Engineer: The starting design is a nanobody against protease synthase and sporulation negative regulatory protein PAI 1, from Lentisphaerota.

Target: MDIHLRILDKAELALVRRVADIVWPITFQEILSPEQMAYMMEMMYAAEVMEREYDEGVSFCGVFDEEKPIGYLAWGRSDSAPDTAKLHKCYLLPEYQGKGIGSMMLNKAKVYAKEAGFAKLRLNVNRNNAKAIKAYVRNGFQTVETVDRAIGHGFFMNDYVMEAEI

Starting binder: QVQLQESGGGLVQAGGSLRLSCAASGSFSGFQRTDWDRQAPGKQRELVATIFISGLTYYADSVKGRFTISRDNAKNTVYLQMNSLKPEDTAVYYCNALNFYGGSDLYHYWGQGTQVTVSS

Predicted starting complex, target first:
């Protein structure tokens, strides 16, 4: 097992969608309906959406075991707080979880954000995603807000906003 | 820089059909999602139909099976085909376009609206 992270270029963003197609059903199968999952995948993982985010300054990283993509993260500025970066995406294949790789990914995101001049790293996490919340707490994140956001057609994002100093 | 213009509204008998058009100046290909909303007098605006840039569509229950949203990328135009119209469909119909950034609405553009009146 030879785990490494690297920054993806725009042509490589399809890799993020391929991993997300595997990890999202497993992660959210007891939290979100299949219809809401498909809706949110369009919002956040459509090729054109990620390409626009890339052009707006979002940094995408792949996580690899040798040549196999096993995870990804994405981070960028927070529009609501100039000293705060936002971790938009942070996912790892289930068979690679529980091995310290997730903590390594979060630490890398903190380092990237700090090197870019940010003082804090913020994220949203579904309130029913207990496993992810525990991982974030272990990695220095605290809940700073609870939000319910309508995204149309009766669907909601029901999140904690969590934040870490970096 | 994106301007949206609706057309195709008018007066129609119950059971009839209309096709609304939403033409954009500028580029719709940069928008993740295009919606049709409607607002009847004295009521709140209602989301009626959505088309994502991928072509995936969603509809309000009140119009499902009767309305169809579509996109013609060559004409930079989104359509709403409205069949089996009912007096309850009477409203001003607005197209709007939006992009998401990290799950946020960063760019939201509205048209001026087109009146649809369905007589009983």
């Amino acid at each position: 097992m030879d785990i490494h992270l690297r920054i993806l270029d725009k042509a490589e963003l399809a890799l993020v969608r391929r991993v997300a197609d595997i990890v999202w059903p497993i992660t959210f199968q007891e939290i979100l309906s299949p219809e809401q999952m498909a809706y949110m995948m369009e919002m956040m993982y459509a090729a054109e959406v990620m390409e626009r985010e890339y052009d707006e300054g979002v940094s995408f990283c792949g996580v690899f075991d040798e040549e196999k993509p096993i995870g990804y993260l994405a981070w960028g500025r927070s529009d609501s707080a100039p000293d705060t970066a936002k971790l938009h995406k942070c996912y790892l294949l289930p068979e690679y979880q529980g091995k310290g790789i997730g903590s390594m990914m979060l630490n890398k995101a903190k380092v990237y954000a700090k090197e870019a001049g940010f003082a804090k790293l913020r994220l949203n996490v579904n309130r029913n995603n207990a496993k992810a919340i525990k991982a974030y707490v272990r990695n220095g994140f605290q809940t700073v807000e609870t939000v319910d956001r309508a995204i149309g057609h009766g669907f909601f994002m029901n999140d904690y906003v969590m934040e870490a100093e970096i | 820089q994106v301007q949206l213009q609706e057309s195709g509204g008018g007066l129609v008998q119950a059971g009839g059909s209309l096709r609304l058009s939403c033409a954009a100046s500028g580029s719709f290909s940069g928008f993740q999602r295009t919606d049709w909303d409607r607002q009847a007098p004295g009521k709140q605006r209602e989301l009626v139909a959505t088309i994502f840039i991928s072509g995936l569509t969603y509809y309000a229950d009140s119009v499902k099976g009767r309305f169809t949203i579509s996109r013609d990328n060559a004409k930079n135009t989104v359509y709403l085909q409205m069949n089996s119209l009912k007096p309850e469909d009477t409203a001003v119909y607005y197209c709007n376009a939006l992009n998401f950034y990290g799950g946020s609405d960063l760019y939201h553009y509205w048209g001026q609206g087109t009146q649809v009146t369905v007589s009983s």

Numbering is sequential along each chain, with no antibody scheme. How does the binder sit?

Analyst: Every structure and binding effect here is computed, not measured. The binder's CDR1 reaches target Tyr39, Val49, Arg52 and Ile151. CDR2 lies against target Tyr39, Glu42, Met43, Glu48 and His153, with framework Leu47 also touching that histidine. CDR3 meets target Met43, Arg52, Glu53, Val58, Arg77 and His88.

Engineer: Which better describes the p.Asn99Arg candidate: a stronger binder than the start, or a weaker one?

Analyst: A much stronger one, by prediction, and it becomes the incumbent. In CDR3, Asn99 rests against target Arg52, whereas arginine forms salt bridges with target Glu56 and Asp79. Pairing with acidic residues seems to outweigh the repulsion from nearby target Arg52 and Arg77.

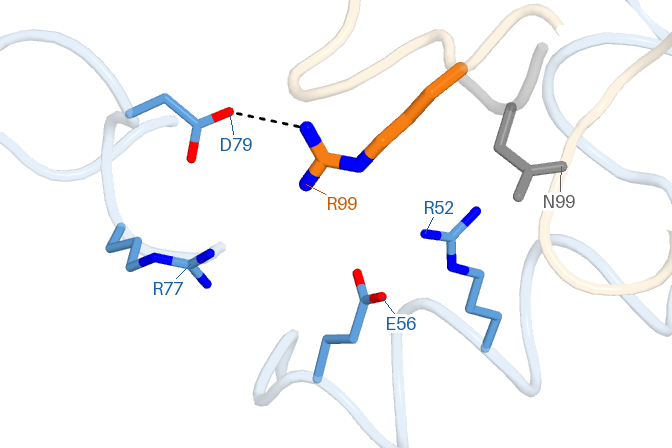
The p.Asn99Arg swap, old side chain gray and new orange, with target Arg52, Glu56, Arg77 and Asp79 in blue. In every panel, a dashed line is a polar contact in that particular model; the text follows the consensus of the predictions, so the two can differ.

Engineer: Can p.Ser29Phe + p.Phe52Arg + p.Asp105Leu out-bind the incumbent?

Analyst: No, it is predicted to fall far short. In the incumbent, Ser29 has no steady contact, Phe52 lies against target Tyr39, Glu42 and Met43, and Asp105 pairs with target Lys86. Removing that ring or that salt bridge could be costly, but the candidate has no reliable pose to interpret.

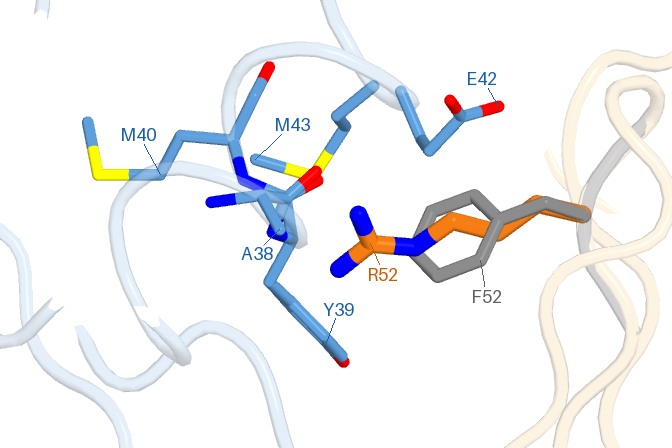
The p.Phe52Arg swap, laid onto the earlier pose, with target Tyr39, Glu42 and Met43.

Engineer: In which direction does p.Tyr58Leu push binding?

Analyst: Sharply downward, in the predictions. Tyr58 in CDR2 touches target Tyr39 and His153, while leucine keeps only the histidine. A shorter, branched side chain probably fits here less well than tyrosine's broad ring, though the missing contact may not explain the whole drop.

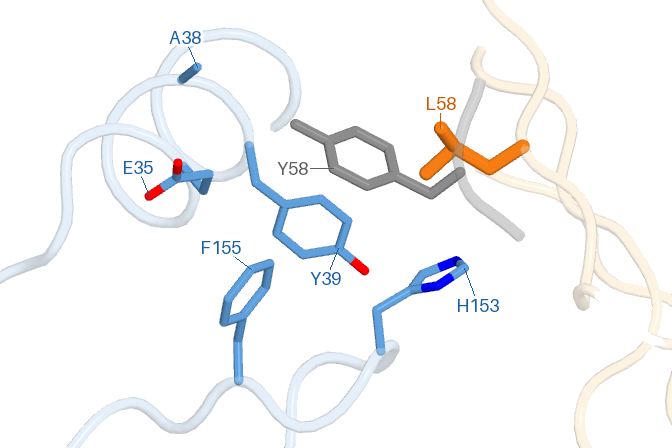
The p.Tyr58Leu swap with target Tyr39, His153 and Phe155.

Engineer: Can you tell me whether p.Arg33Trp damages the interface?

Analyst: Yes, predicted binding suffers badly. Arg33 in CDR1 hydrogen-bonds to target Tyr39 and the backbone of target Ile151, and tryptophan keeps only the first bond. Binder Phe52 also comes off target Met43, and binder Tyr58 off target Tyr39, which suggests that the bulky ring disturbs its neighbours.

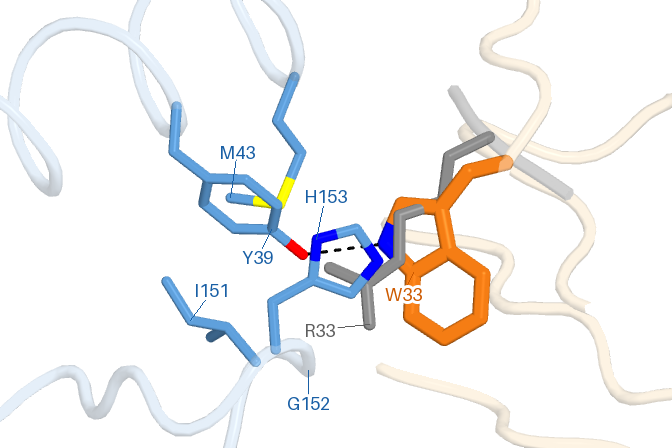
The p.Arg33Trp swap with target Tyr39, Met43 and Ile151.

Engineer: Is p.Gly102Glu + p.Gly103Lys a stronger binder than the incumbent, or a weaker one?

Analyst: A far weaker one, as modelled. Both CDR3 glycines only graze the target. Glu102 does little more, while Lys103 gains a backbone hydrogen bond to target Arg149. Elsewhere, binder Gln32 loses its hold on target Met43. The loop may need glycine's flexibility, but neither swap can be blamed separately.

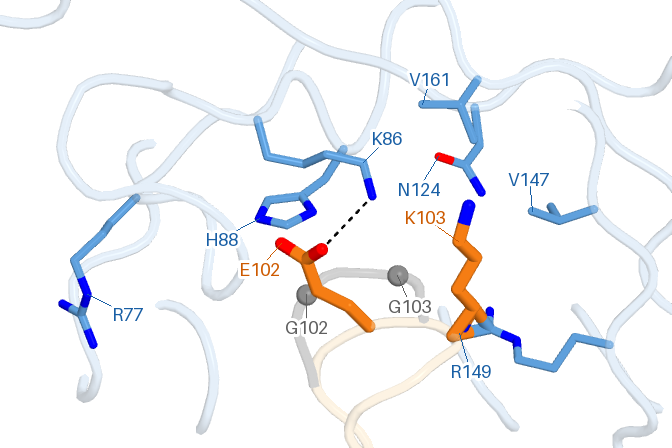
The p.Gly102Glu + p.Gly103Lys swaps, old binder laid onto the new pose, with target Lys86, His88 and Arg149.

Engineer: Can p.Gln32Asn + p.Phe100Trp out-bind the incumbent?

Analyst: Yes, the predictions say it can, and both swaps carry forward. In CDR1, Asn32 keeps glutamine's hydrogen bond to the target Met43 backbone and its contact with target Val49, trading packing against Met43 for a bond to target Arg52. In CDR3, Trp100 keeps target Met44, leaves Met43 and Met157, and bonds to Arg52 through its backbone. Holding that target arginine from two loops may be the benefit, with the credit undivided.

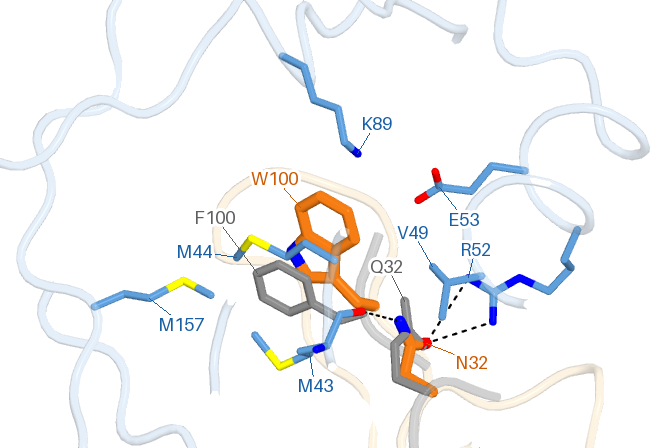
The p.Gln32Asn + p.Phe100Trp swaps with target Met43, Met44, Val49 and Arg52.

Engineer: Which way does p.Asn32Gln + p.Phe52Leu + p.Ser104His push binding?

Analyst: Steeply downward, by prediction. Gln32 lacks asparagine's hydrogen bonds to target Met43 and Arg52. Leu52 only brushes target Tyr39, Glu42 and Met43, which phenylalanine covers. In CDR3, His104 replaces serine's bond to target Asn124 with packing, and its backbone bonds to target Arg149. Any of these changes could contribute.

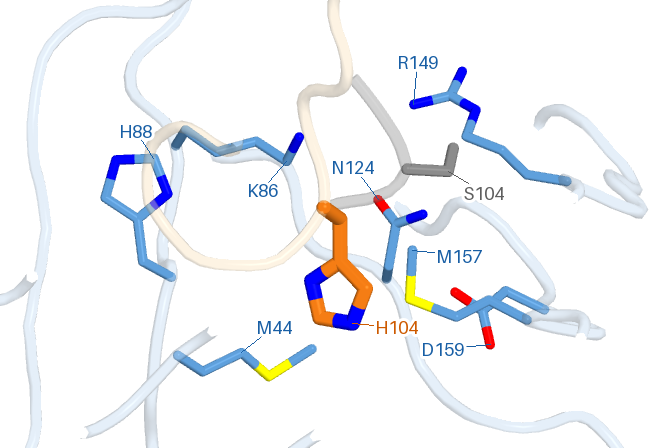
The p.Ser104His swap with target Lys86, Asn124 and Arg149.

Engineer: Does p.Leu56Met + p.Tyr58Asp + p.Leu98Phe damage the interface?

Analyst: Yes, binding is expected to suffer greatly. Met56 rests on target Glu42 as leucine does. Phe98 reaches target Met43, Ile151 and Gly152, where leucine only skims the methionine. Asp58, however, loses tyrosine's contacts with target Tyr39 and His153. That echoes p.Tyr58Leu, making it a plausible but unproven cause.

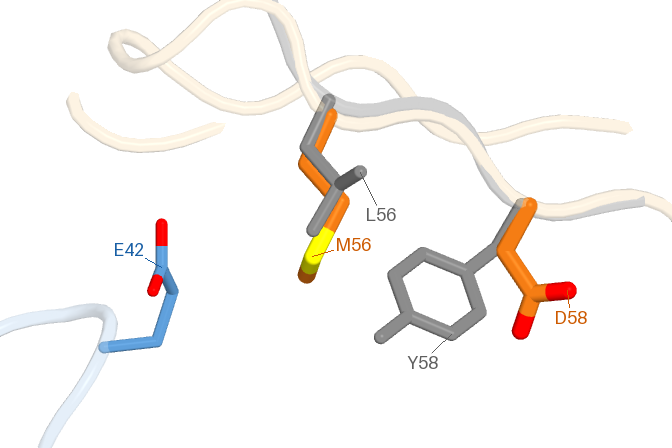
The p.Leu56Met + p.Tyr58Asp swaps, old binder laid onto the new pose, with target Glu42.

Engineer: Which better describes p.Ser54Asp: stronger than the incumbent, or weaker?

Analyst: Much weaker in the predictions, and no dependable pose emerges. Ser54 in CDR2 hydrogen-bonds to target Glu42. Aspartate would replace a hydroxyl donor with a negative charge beside that acid, so repulsion is a reasonable inference.

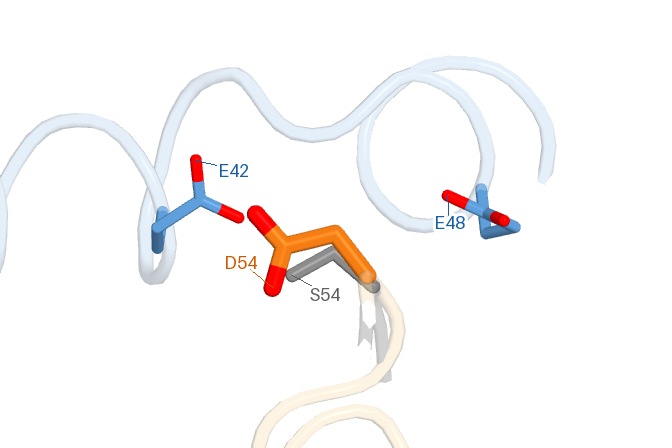
The p.Ser54Asp swap, laid onto the earlier pose, with target Glu42 and Glu48.

Engineer: Can p.Ser104Arg out-bind the incumbent?

Analyst: No, its computed binding falls short. Ser104 bonds to target Asn124 and lies against target Arg149. Arginine instead makes a salt bridge with target Glu145 and a backbone bond to Arg149, while binder Tyr101 loses its backbone bond to target Lys86. The new charge pair apparently does not repay the loss of serine's fit.

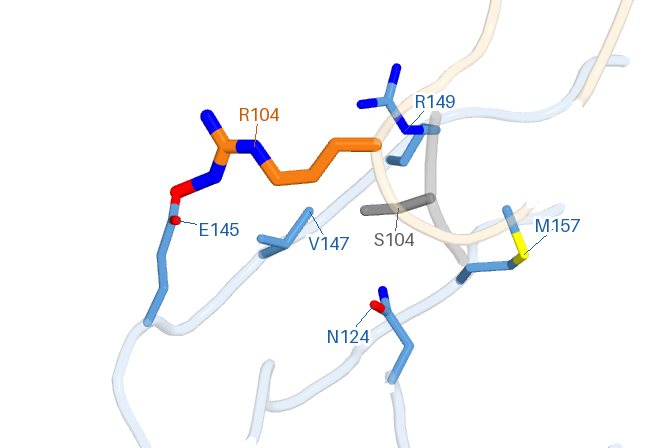
The p.Ser104Arg swap with target Asn124, Glu145 and Arg149.

Engineer: In which direction does p.Asn32Ser push binding?

Analyst: Downward, as modelled. Asn32 bonds to the target's Met43 backbone and Arg52 and touches its Val49, whereas serine holds nothing steadily. Serine is probably too short to span those partners.

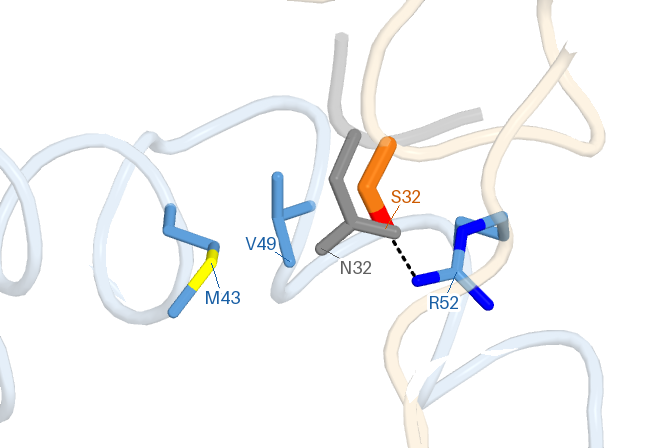
The p.Asn32Ser swap with target Met43, Val49 and Arg52.

Engineer: Can you tell me whether p.Gly30Ser + p.Arg33Ser + p.Leu106Val damages the interface?

Analyst: No, it is predicted to benefit binding, and this candidate becomes the incumbent. Ser30 keeps glycine's backbone bond to target Arg52. Ser33 gives up arginine's bonds to target Tyr39 and Ile151 and settles against target Met43. In CDR3, Val106 still touches target Arg149 and Ile151, but drops leucine's backbone bond and its contacts with target Met43 and Met157.

Binder Asn32 and Leu98 now also meet Met43, although binder Tyr58 leaves target Tyr39. Smaller side chains may let the loops close around that methionine, but no single swap can take the credit.

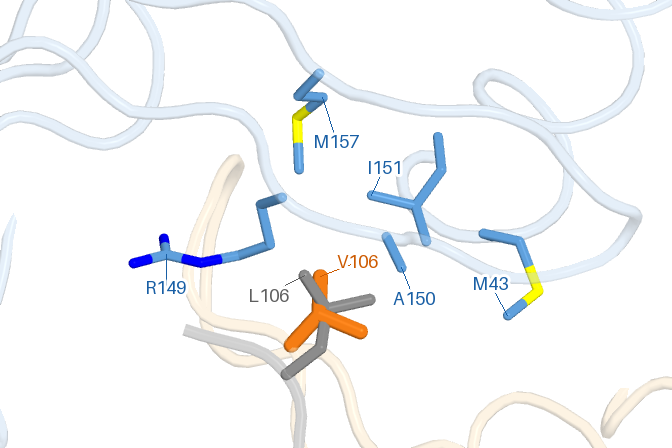
The p.Leu106Val swap with target Met43, Arg149, Ile151 and Met157.

Engineer: Is p.Leu56Lys a stronger binder than the incumbent, or a weaker one?

Analyst: Neither; it is predicted to bind about equally, so the incumbent stays. In CDR2, leucine's packing against target Glu42 becomes a salt bridge, while binder Leu98 loses target Met43. The cost of stripping water from the charges may cancel their attraction.

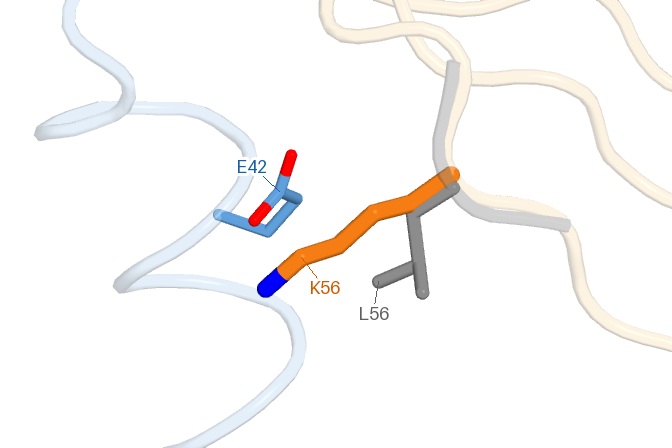
The p.Leu56Lys swap with target Glu42.

Engineer: Can p.Thr50Gln + p.Tyr58His out-bind the incumbent?

Analyst: No, it is expected to fall short. In CDR2, Gln50 preserves threonine's hydrogen bond and packing with target His153, but His58 loses tyrosine's contact with that residue. Suspicion again falls on position 58, although the swaps come together.

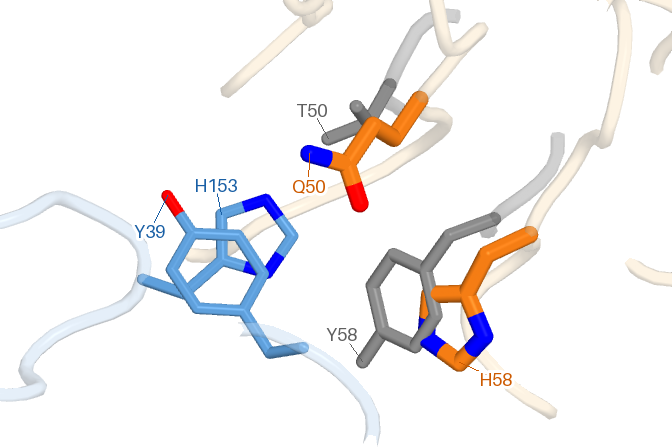
The p.Thr50Gln + p.Tyr58His swaps with target Tyr39 and His153.

Engineer: Which way does p.Asn32Leu + p.Asp105Tyr push binding?

Analyst: Far downward, by prediction. Leucine's side chain cannot make Asn32's hydrogen bonds to target Met43 and Arg52, and tyrosine cannot make Asp105's salt bridge with target Lys86. Either loss might matter, but without a trustworthy pose the new contacts are unknown.

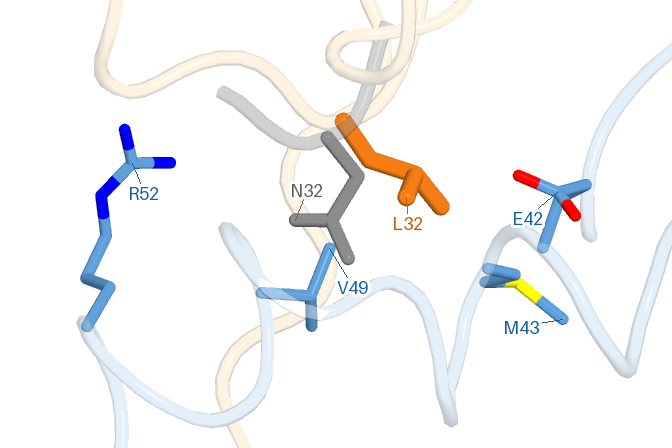
The p.Asn32Leu swap with target Met43, Val49 and Arg52.

Engineer: Does p.Ile53Leu + p.Trp100Phe damage the interface?

Analyst: No, predicted binding roughly holds, and the incumbent stays. In CDR2, Leu53 keeps isoleucine's contact with target Glu48 and adds Val49. Phe100 loses target Met40 and Met157 but retains Met43, Met44, Ile151 and the backbone bond to Arg52. Either ring seems to suit this greasy patch, unless the two swaps offset each other.

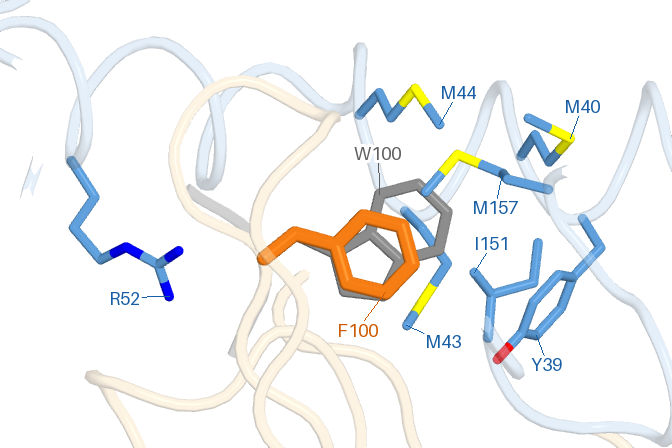
The p.Trp100Phe swap with target Met40, Met43, Met44, Ile151 and Met157.

Engineer: Which design comes out best overall?

Analyst: The one carrying p.Gly30Ser + p.Gln32Asn + p.Arg33Ser + p.Asn99Arg + p.Phe100Trp + p.Leu106Val. It is predicted to bind far better than the start, with a confidently modelled interface.

Final binder: QVQLQESGGGLVQAGGSLRLSCAASGSFSSFNSTDWDRQAPGKQRELVATIFISGLTYYADSVKGRFTISRDNAKNTVYLQMNSLKPEDTAVYYCNALRWYGGSDVYHYWGQGTQVTVSS

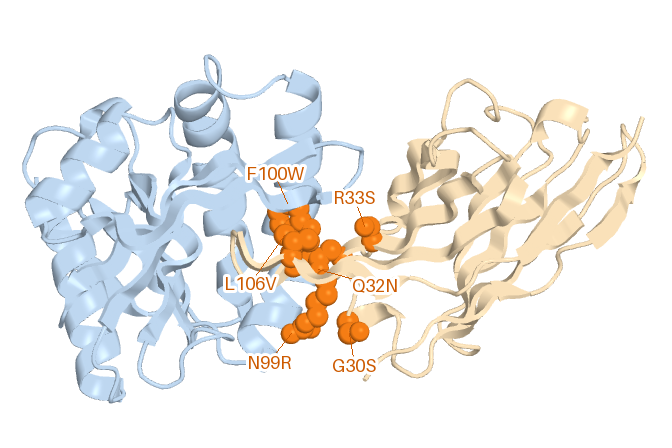
The final complex, target pale blue and binder pale orange, with side chains that differ from the start as orange spheres.

Engineer: What does this target want from a binder?

Analyst: In CDR3, the predictions favor arginine at 99 facing target Glu56, the only gain traced to a single swap, and an aromatic ring at 100 against the target's methionine patch. In CDR1, they favor asparagine at 32, linking target Met43 and Arg52. Serines at binder 30 and 33 with valine at 106 are favored as a set.

In CDR2, they favor keeping Ser54 beside target Glu42 and Tyr58 beside target His153. Binder Ser104 is also worth keeping, as are Phe52, Gly102, Gly103 and Asp105, though those four are judged only from combined swaps. Binder position 56 accepts leucine or lysine.

The predictions argue against tryptophan at 33, aspartate at 54, leucine at 58, and a residue at 32 that cannot make asparagine's bonds. They also caution against chasing salt bridges for their own sake: the one from binder Lys56 only ties, and the one from Arg104 comes with weaker predicted binding.